# Side-chain substitutions in a minibinder against a plant F-box protein

The binder covered a surface of the target, an F-box domain-containing protein from flowering plants (Mesangiospermae), built mostly from loops and short helical stretches. A hydrophobic patch of proline, methionine and valine adjoined a tyrosine and a tryptophan, with several arginines alongside.

Target sequence: MEECSKNICWEDLQRDALGIIFCKLSLQEILSVVPGVCKPWSEVVSGSYCWQDTDIQEWSQQSTTDQITSMVHMLLARSAGSCRRLSVSRLPNDSLFAFIADHAKSLETLEIPRSEISDSIVEDVAQRLSKVTFLDVSRCTKIGARALEAFGKNCKCLVRLRRVMHPMDLVGKVCHNDEAHAIACNMPKLCHLDLGYMFITTKAVFEIAFKCHDLKLLDMRCCWDVDDNLLREKFAGLKILGPRVYCRS

Starting binder, 64 residues in three helices: MTYFERAQEIIKMFIRHLVSKGVSLEEAIKQVLDFADRNGDPYDKEDIEFRQFYLNNLYELEAL

The two are predicted to dock like this:
């Protein structure tokens, strides 16, 4: 046990430092190794401090849906409502998304790519995610314009949106202009927008750039219907990537 | 129509668009699929099958 001074507890003064160090470790190291080193280290990992910024993307990509569900429940319990960043792929259902919204009301960054969430659950619970400024819903194939509208209306400080698709996600889709319109109308504070593999028109992108007047970076790689020359001419201060992945071959 | 057949048509549509803009066929194929690889999940069965489907049928894609 480290010694505490009369006016200062070494454990309290080192809590932030240990939490910062532990957040740089792999998930296995944090959960398996750190608790066994000493009691103060075990207490930091069991407390909320270590879990304010939680990135389990790589782990979740390799995990079963049951493992993802159990891990999210445990992390949010440990964070005790103080989680500011949660990054996890493949949420298996609406129920786990609702659980996140109920138990992580201080979230500023929510990255949930490839999650099986519906427009309906987003409409129901987005109010509880009002502090989110960075949202990644890339490859969430069960949501569309309704969910984006709900996020925009409830996350009024949204600064960055990532909505990047994959060719396999496009089966059965013919147009994403409704999603582009939802973004333009409901996310006026966007500074950074990542789109990809979306069936959107030049007109739809013009609406985004015009209504999101703070936009500084638009990444629209593989949005092949867009004429980027017109956009670059009209919005000279906006950094634009795409539609081409490479500038010249 | 299967998911792979639909995905093939979507990929062909994107490739035709790039070719119409003066991009060579080989470069168009590379641009469409290289970005998909960066956004793909290397542990996801469907993403792995998509890559294998592309590699096995490359000549059909080139026949656009």
């Amino acid at each position: 046990m480290e010694e505490c001074s009369k006016n200062i507890c070494w454990e309290d003064l080192q809590r932030d430092a240990l939490g910062i160090i532990f957040c740089k470790l792999s998930l296995q190291e944090i959960l398996s190794v750190v608790p066994g080193v000493c009691k103060p280290w075990s207490e930091v990992v069991s407390g909320s401090y270590c879990w304010q910024d939680t990135d389990i993307q790589e782990w979740s990509q390799q995990s079963t849906t049951d493992q993802i569900t159990s891990m999210v429940h445990m992390l949010l319990a440990r964070s005790a409502g103080s989680c500011r960043r949660l990054s996890v792929s493949r949420l298996p259902n609406d129920s786990l998304f609702a659980f996140i919204a109920d138990h992580a009301k201080s979230l500023e960054t929510l990255e949930i790519p490839r999650s099986e969430i519906s427009d309906s659950i987003v409409e129901d619970v987005a109010q509880r995610l009002s502090k989110v400024t960075f949202l990644d819903v890339s490859r969430c194939t069960k949501i569309g314009a309704r969910a984006l509208e709900a996020f925009g209306k409830n996350c009024k400080c949204l600064v960055r949106l990532r909505r990047v698709m994959h060719p396999m996600d496009l089966v059965g889709k013919v147009c994403h202009n409704d999603e582009a319109h939802a973004i333009a109308c409901n996310m006026p504070k966007l500074c950074h927008l990542d789109l990809g593999y979306m069936f959107i028109t030049t007109k739809a992108v013009f609406e985004i750039a015009f209504k999101c007047h703070d936009l500084k970076l638009l990444d629209m790689r593989c949005c092949w219907d867009v004429d980027d020359n017109l956009l670059r001419e009209k919005f000279a201060g906006l950094k634009i990537l795409g539609p081409r992945v490479y500038c010249r071959s | 129509m299967t998911y792979f057949e639909r995905a093939q048509e979507i990929i062909k549509m994107f490739i035709r668009h790039l070719v119409s803009k003066g991009v060579s066929l080989e470069e168009a194929i590379k641009q469409v699929l290289d970005f998909a690889d960066r956004n793909g999940d290397p542990y996801d069965k469907e993403d792995i099958e998509f890559r294998q489907f592309y590699l096995n049928n490359l000549y059909e894609l080139e026949a656009l």

All structures, and every gain, loss or retention of binding, were computed rather than measured. Each mutant was made from and compared with the best design so far, called the reference.

## Phenylalanine 14 to isoleucine

Phe14, in the binder's first helix, lay against target Leu170, Tyr197, Phe199 and Trp224. Swapping in isoleucine gave a weaker predicted binder. The mutant could not be placed reliably, so no contacts explained the loss, and the starting design remained the reference.

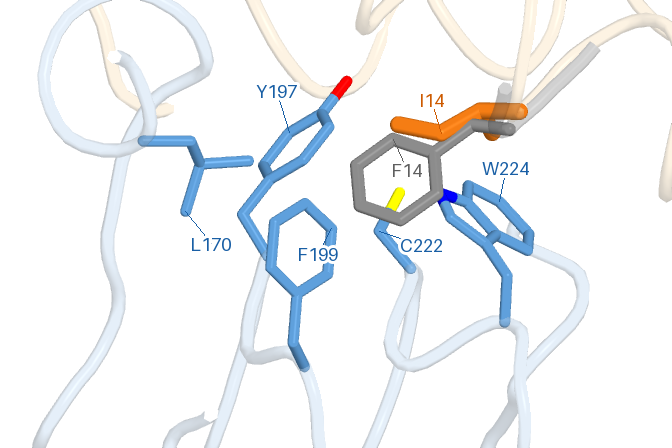
Phenylalanine 14 (gray) to isoleucine (orange), with target Leu170, Tyr197, Phe199 and Trp224 in blue. These views use one predicted model apiece and draw its polar contacts as dashes; a bond that most other predictions lack is treated as absent in the text.

## Tyrosine 3 to lysine

Binder Tyr3, early in that helix, rested on target Met168 and Val171. With lysine introduced, the modelled complex was tighter, and this mutant became the reference. Lys3 kept both partners, while binder Glu46 reached Met168 and binder Phe50 left target Pro167. Lysine's flexible methylene chain may have fitted this patch more easily than a ring.

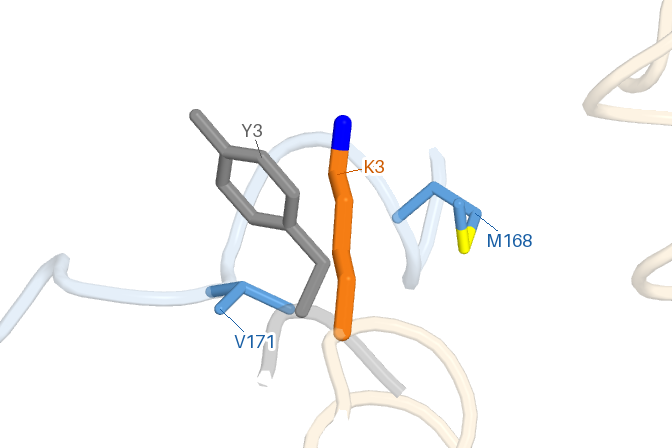
Tyrosine 3 to lysine, beside target Met168 and Val171.

## Aspartate 47 to glutamate

Asp47, in the binder's third helix, formed a salt bridge with target Arg139. Glutamate left the predicted hold looser and was dropped. No dependable pose emerged, but since the charge was conserved, the extra methylene probably mattered.

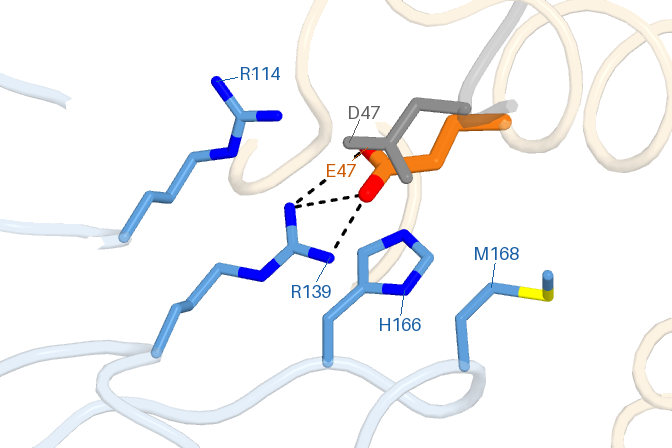
Aspartate 47 to glutamate, with target Arg114, Arg139, His166 and Met168.

## Arginine 6 to glutamine and phenylalanine 14 to asparagine

In the binder's first helix, Arg6 touched target Val171, and Phe14 met the hydrophobic cluster around target Trp224. Glutamine and asparagine together seemed to help computed binding, and both were carried forward. Gln6 stayed on Val171, whereas Asn14 retained only Trp224. The reduced contact did not explain the gain, and neither substitution could be credited alone.

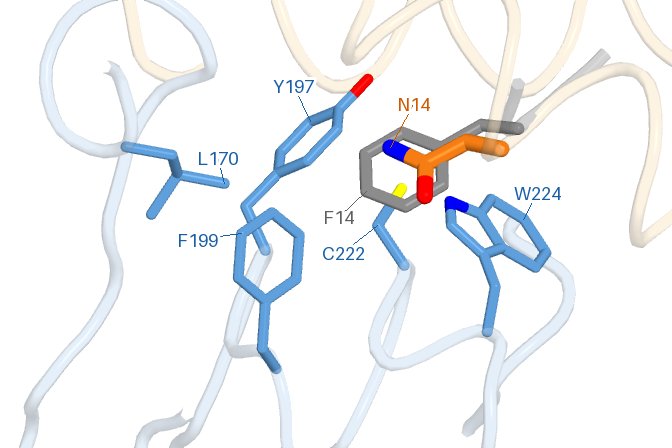
Phenylalanine 14 to asparagine, with target Leu170, Tyr197, Phe199 and Trp224.

## Lysine 3 to tryptophan

Binder Lys3 lay across target Met168 and Val171. Following its replacement by tryptophan, predicted affinity decreased sharply, so lysine stayed. There was no trustworthy pose to inspect, though the earlier tyrosine result also suggested that bulky aromatics suited this position poorly.

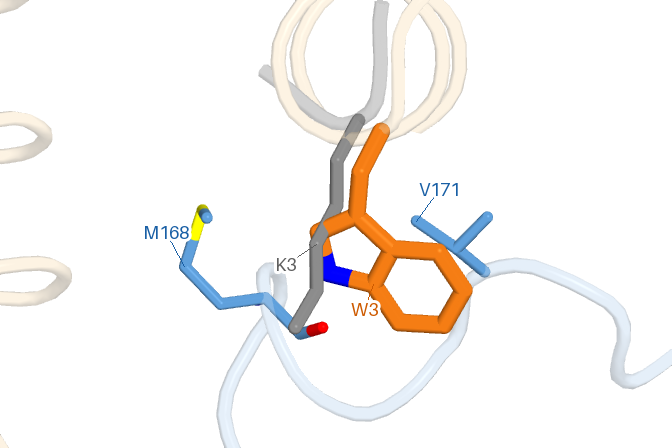
Lysine 3 to tryptophan, beside target Met168 and Val171.

## Asparagine 14 to leucine and glutamate 27 to tyrosine

Binder Asn14 touched target Trp224, while Glu27, in the binder's second helix, grazed target Arg244, Tyr246 and Arg248. Putting in leucine and tyrosine made a weaker predicted binder, and neither was kept.

Leu14 added target Tyr197, and Tyr27 hydrogen-bonded to the backbone of target Tyr246 and Cys247. However, binder Ile10 left target Phe199, and binder Gln31 lost its hydrogen bond to the target's Val245 backbone. Those losses may have outweighed the gains.

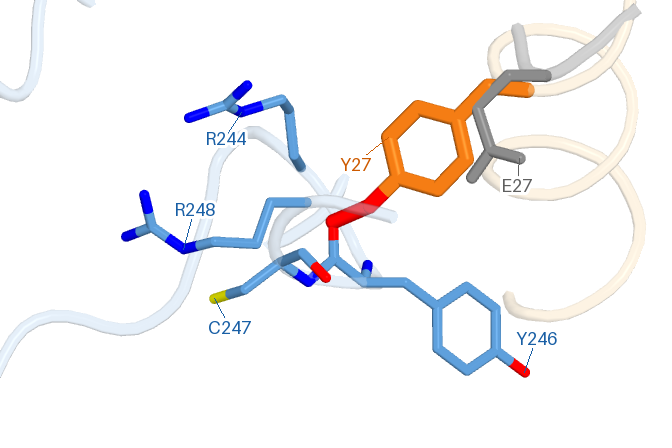
Glutamate 27 to tyrosine, with target Arg244, Tyr246, Cys247 and Arg248.

## Glycine 40 to arginine

Gly40, in the loop after the binder's second helix, only brushed target Arg139 and His166. When arginine was introduced, the computed complex was tighter, making this the reference. Arg40 had equally marginal contact with the same residues, so the interface offered no clear explanation.

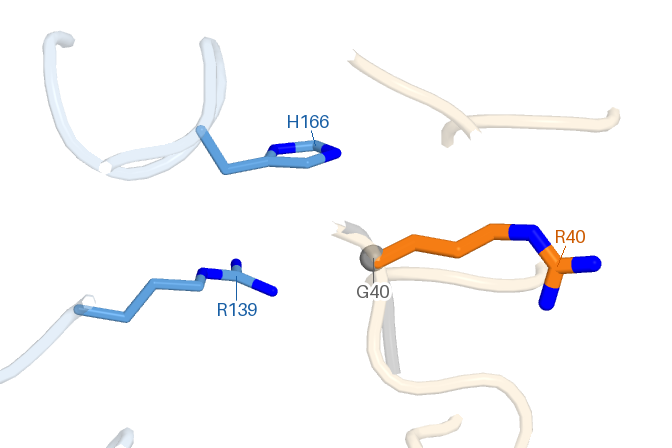
Glycine 40 to arginine, near target Arg139 and His166.

## Isoleucine 11 to lysine

Ile11, in the binder's first helix, sat against target Pro167. Lysine left the predicted hold far looser and was discarded. It still reached Pro167, but a backbone hydrogen bond between binder Ala36 and target His166 disappeared. Placing a charge against the nonpolar proline ring was probably costly.

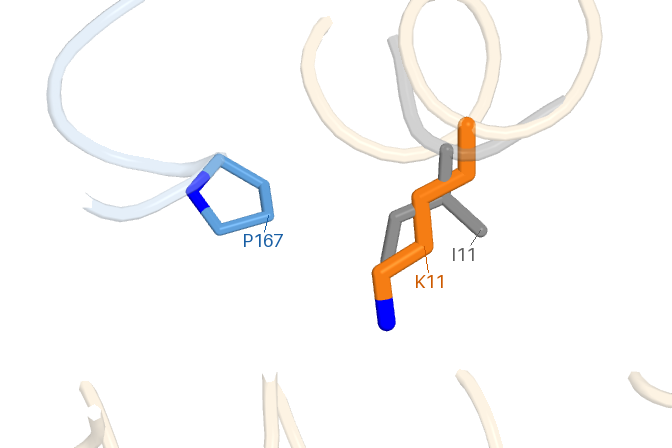
Isoleucine 11 to lysine, beside target Pro167.

## Leucine 18 to isoleucine and aspartate 34 to methionine

The binder's first-helix Leu18 touched target Trp224, and its second-helix Asp34 packed against and hydrogen-bonded to target Tyr246. Isoleucine and methionine together appeared to hurt modelled binding, so the reference stood. Ile18 kept Trp224, but Met34 merely skimmed target Val245. Losing the bond to Tyr246 was a plausible cause, although the substitutions were not separated.

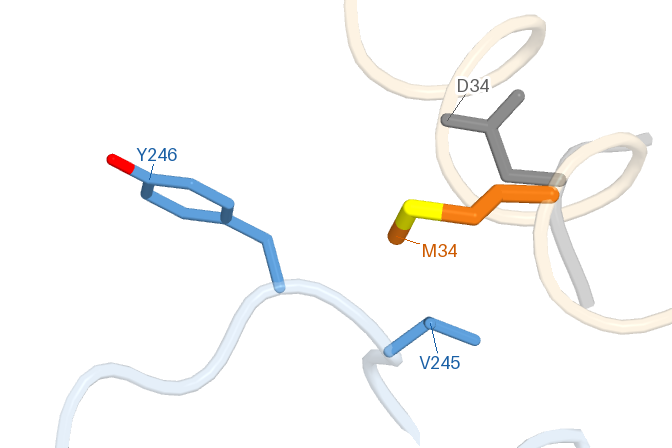
Aspartate 34 to methionine, with target Val245 and Tyr246.

## Alanine 36 to threonine

Ala36, in the binder's second helix, contacted target Pro167 and Tyr197 and made a backbone hydrogen bond with His166. With threonine there, the complex showed greatly improved predicted binding, and this mutant became the reference.

Thr36 packed against all three residues and hydrogen-bonded to Tyr197, whose bond to the backbone of binder Val32 was lost. Among other shifts, binder Ile10 gained target Tyr197 and Trp224, and Trp224 exchanged binder Leu18 for Met13. Threonine probably suited the site by offering both a methyl for packing and a hydroxyl for the tyrosine.

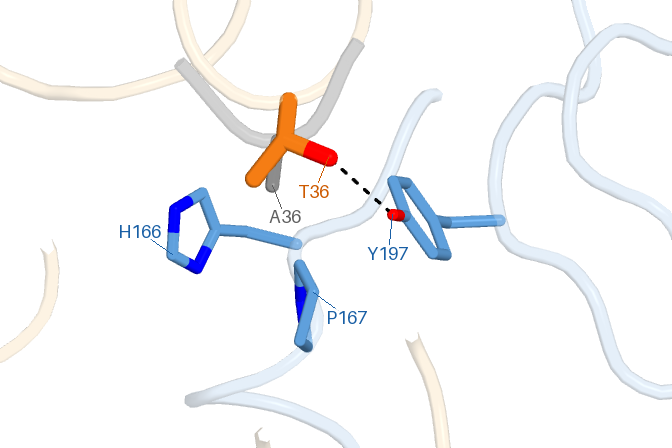
Alanine 36 to threonine, with target His166, Pro167 and Tyr197.

## Histidine 17 to leucine and phenylalanine 35 to asparagine

Binder His17, in the first helix, hydrogen-bonded to the backbone of target Trp224 and Val226. Binder Phe35, in the second, nestled among target Val164, Gly196, Tyr197, Arg221 and Cys222. With leucine and asparagine in their places, expected affinity fell, and the pair was dropped.

Leu17 preserved packing on target Trp224 and Pro243 but could not make the hydrogen bonds, and Asn35 reached only Arg221 and Cys222. Either loss could have been responsible, and new salt bridges elsewhere apparently did not compensate.

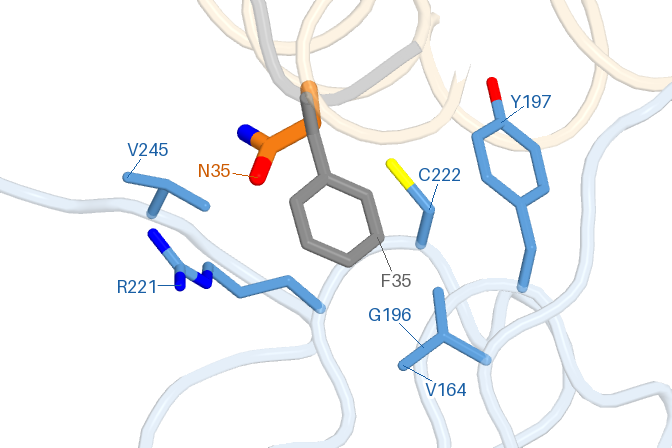
Phenylalanine 35 to asparagine, among target Val164, Gly196, Tyr197, Arg221 and Cys222.

## Leucine 18 to phenylalanine and glutamine 31 to serine

Binder Leu18 now lay on target Pro243 and Arg244, while second-helix Gln31 scarcely reached target Pro243 and Val245. Swapping in phenylalanine and serine left a predicted binder about as good as the reference, which was retained. Both new residues touched Val245, with Ser31 hydrogen-bonding to its backbone. Losses elsewhere, including binder Phe35's contact with target Val164, may have offset this.

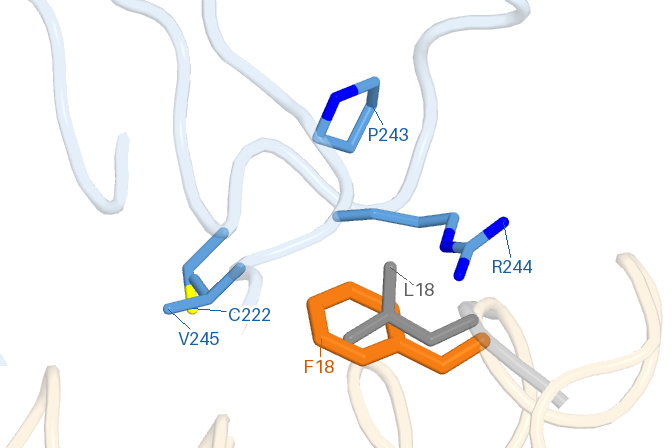
Leucine 18 to phenylalanine, with target Cys222, Pro243, Arg244 and Val245.

## Aspartate 41 to serine

The binder's loop residue Asp41 touched target Gln61 and formed a salt bridge with target Arg114. With serine introduced, the modelled complex was about as tight, and aspartate stayed. Ser41 touched Arg114 without the bridge, and binder Tyr43 gained a hydrogen bond to target Gln62. That bond, or binder Asp44's own pairing with Arg114, may have covered the loss.

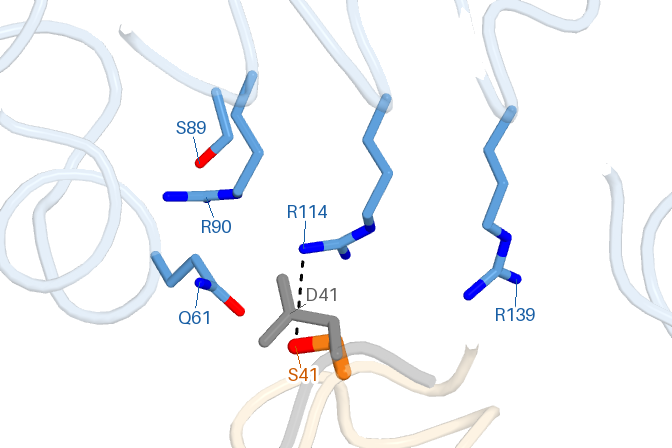
Aspartate 41 to serine, with target Gln61, Arg90, Arg114 and Arg139.

## Leucine 18 to aspartate and threonine 36 to isoleucine

Binder Leu18 contacted target Pro243 and Arg244, and binder Thr36 was hydrogen-bonded to target Tyr197. Aspartate and isoleucine loosened the predicted hold and were not adopted.

Ile36 packed as threonine had but lacked its hydrogen bond, although binder Asn14 gained one to Tyr197. Asp18 traded Pro243 for a bond to the target's Val245 backbone, and binder Lys21 lost its salt bridge with target Asp227. The missing hydroxyl, the new charge or both could have contributed.

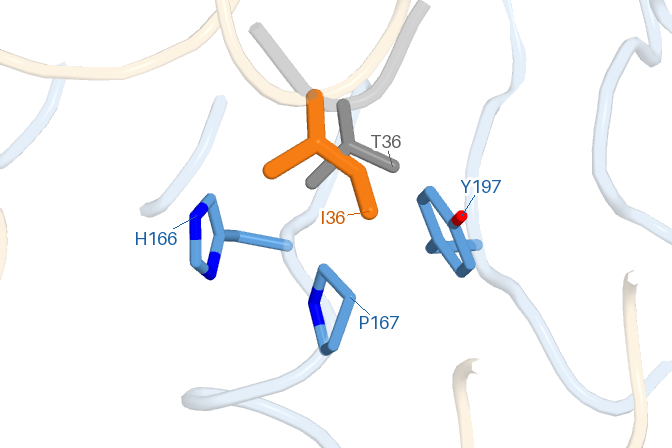
Threonine 36 to isoleucine, with target His166, Pro167 and Tyr197.

## Lysine 3 to valine

Binder Lys3 still rested on target Met168 and Val171. Valine seemed neutral for computed binding, so the reference was unchanged. Val3 kept both contacts, though binder Glu46 left Met168. This suggested that modest aliphatic packing mattered more here than positive charge.

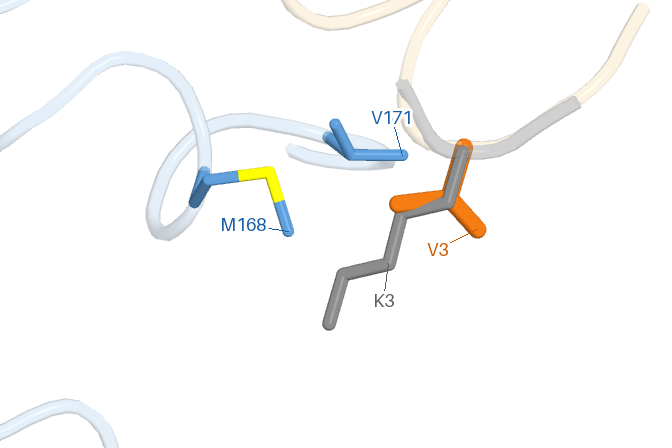
Lysine 3 to valine, beside target Met168 and Val171.

## What this target wanted from a binder

The best design carried Lys3, Gln6, Asn14, Thr36 and Arg40, and was predicted to bind far better than the start, through a confidently modelled interface.

Final sequence: MTKFEQAQEIIKMNIRHLVSKGVSLEEAIKQVLDFTDRNRDPYDKEDIEFRQFYLNNLYELEAL

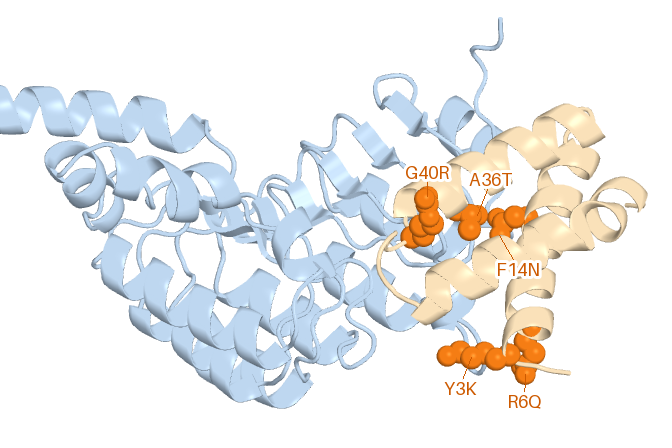
The final complex, with the target pale blue, the binder pale orange and side chains differing from the start as orange spheres.

The predictions favored an interface centered on target Pro167, Tyr197 and Trp224. On the binder, the clearest preferences were threonine at 36, which both packed and hydrogen-bonded, and nonpolar isoleucine at 11. Position 3 suited lysine or valine, and position 47 the short aspartate facing target Arg139. His17 with Phe35, and Gln6 with Asn14, were supported only as pairs. Arginine was preferred to glycine at 40 for unclear reasons, while the charge at 41 appeared dispensable.

The predictions disfavored large aromatics at binder position 3, lysine at 11, isoleucine at 14 and a longer acid at 47. Less directly, the double mutants argued against replacing the hydrogen-bonding side chains at 17, 34 and 36 with purely hydrophobic ones.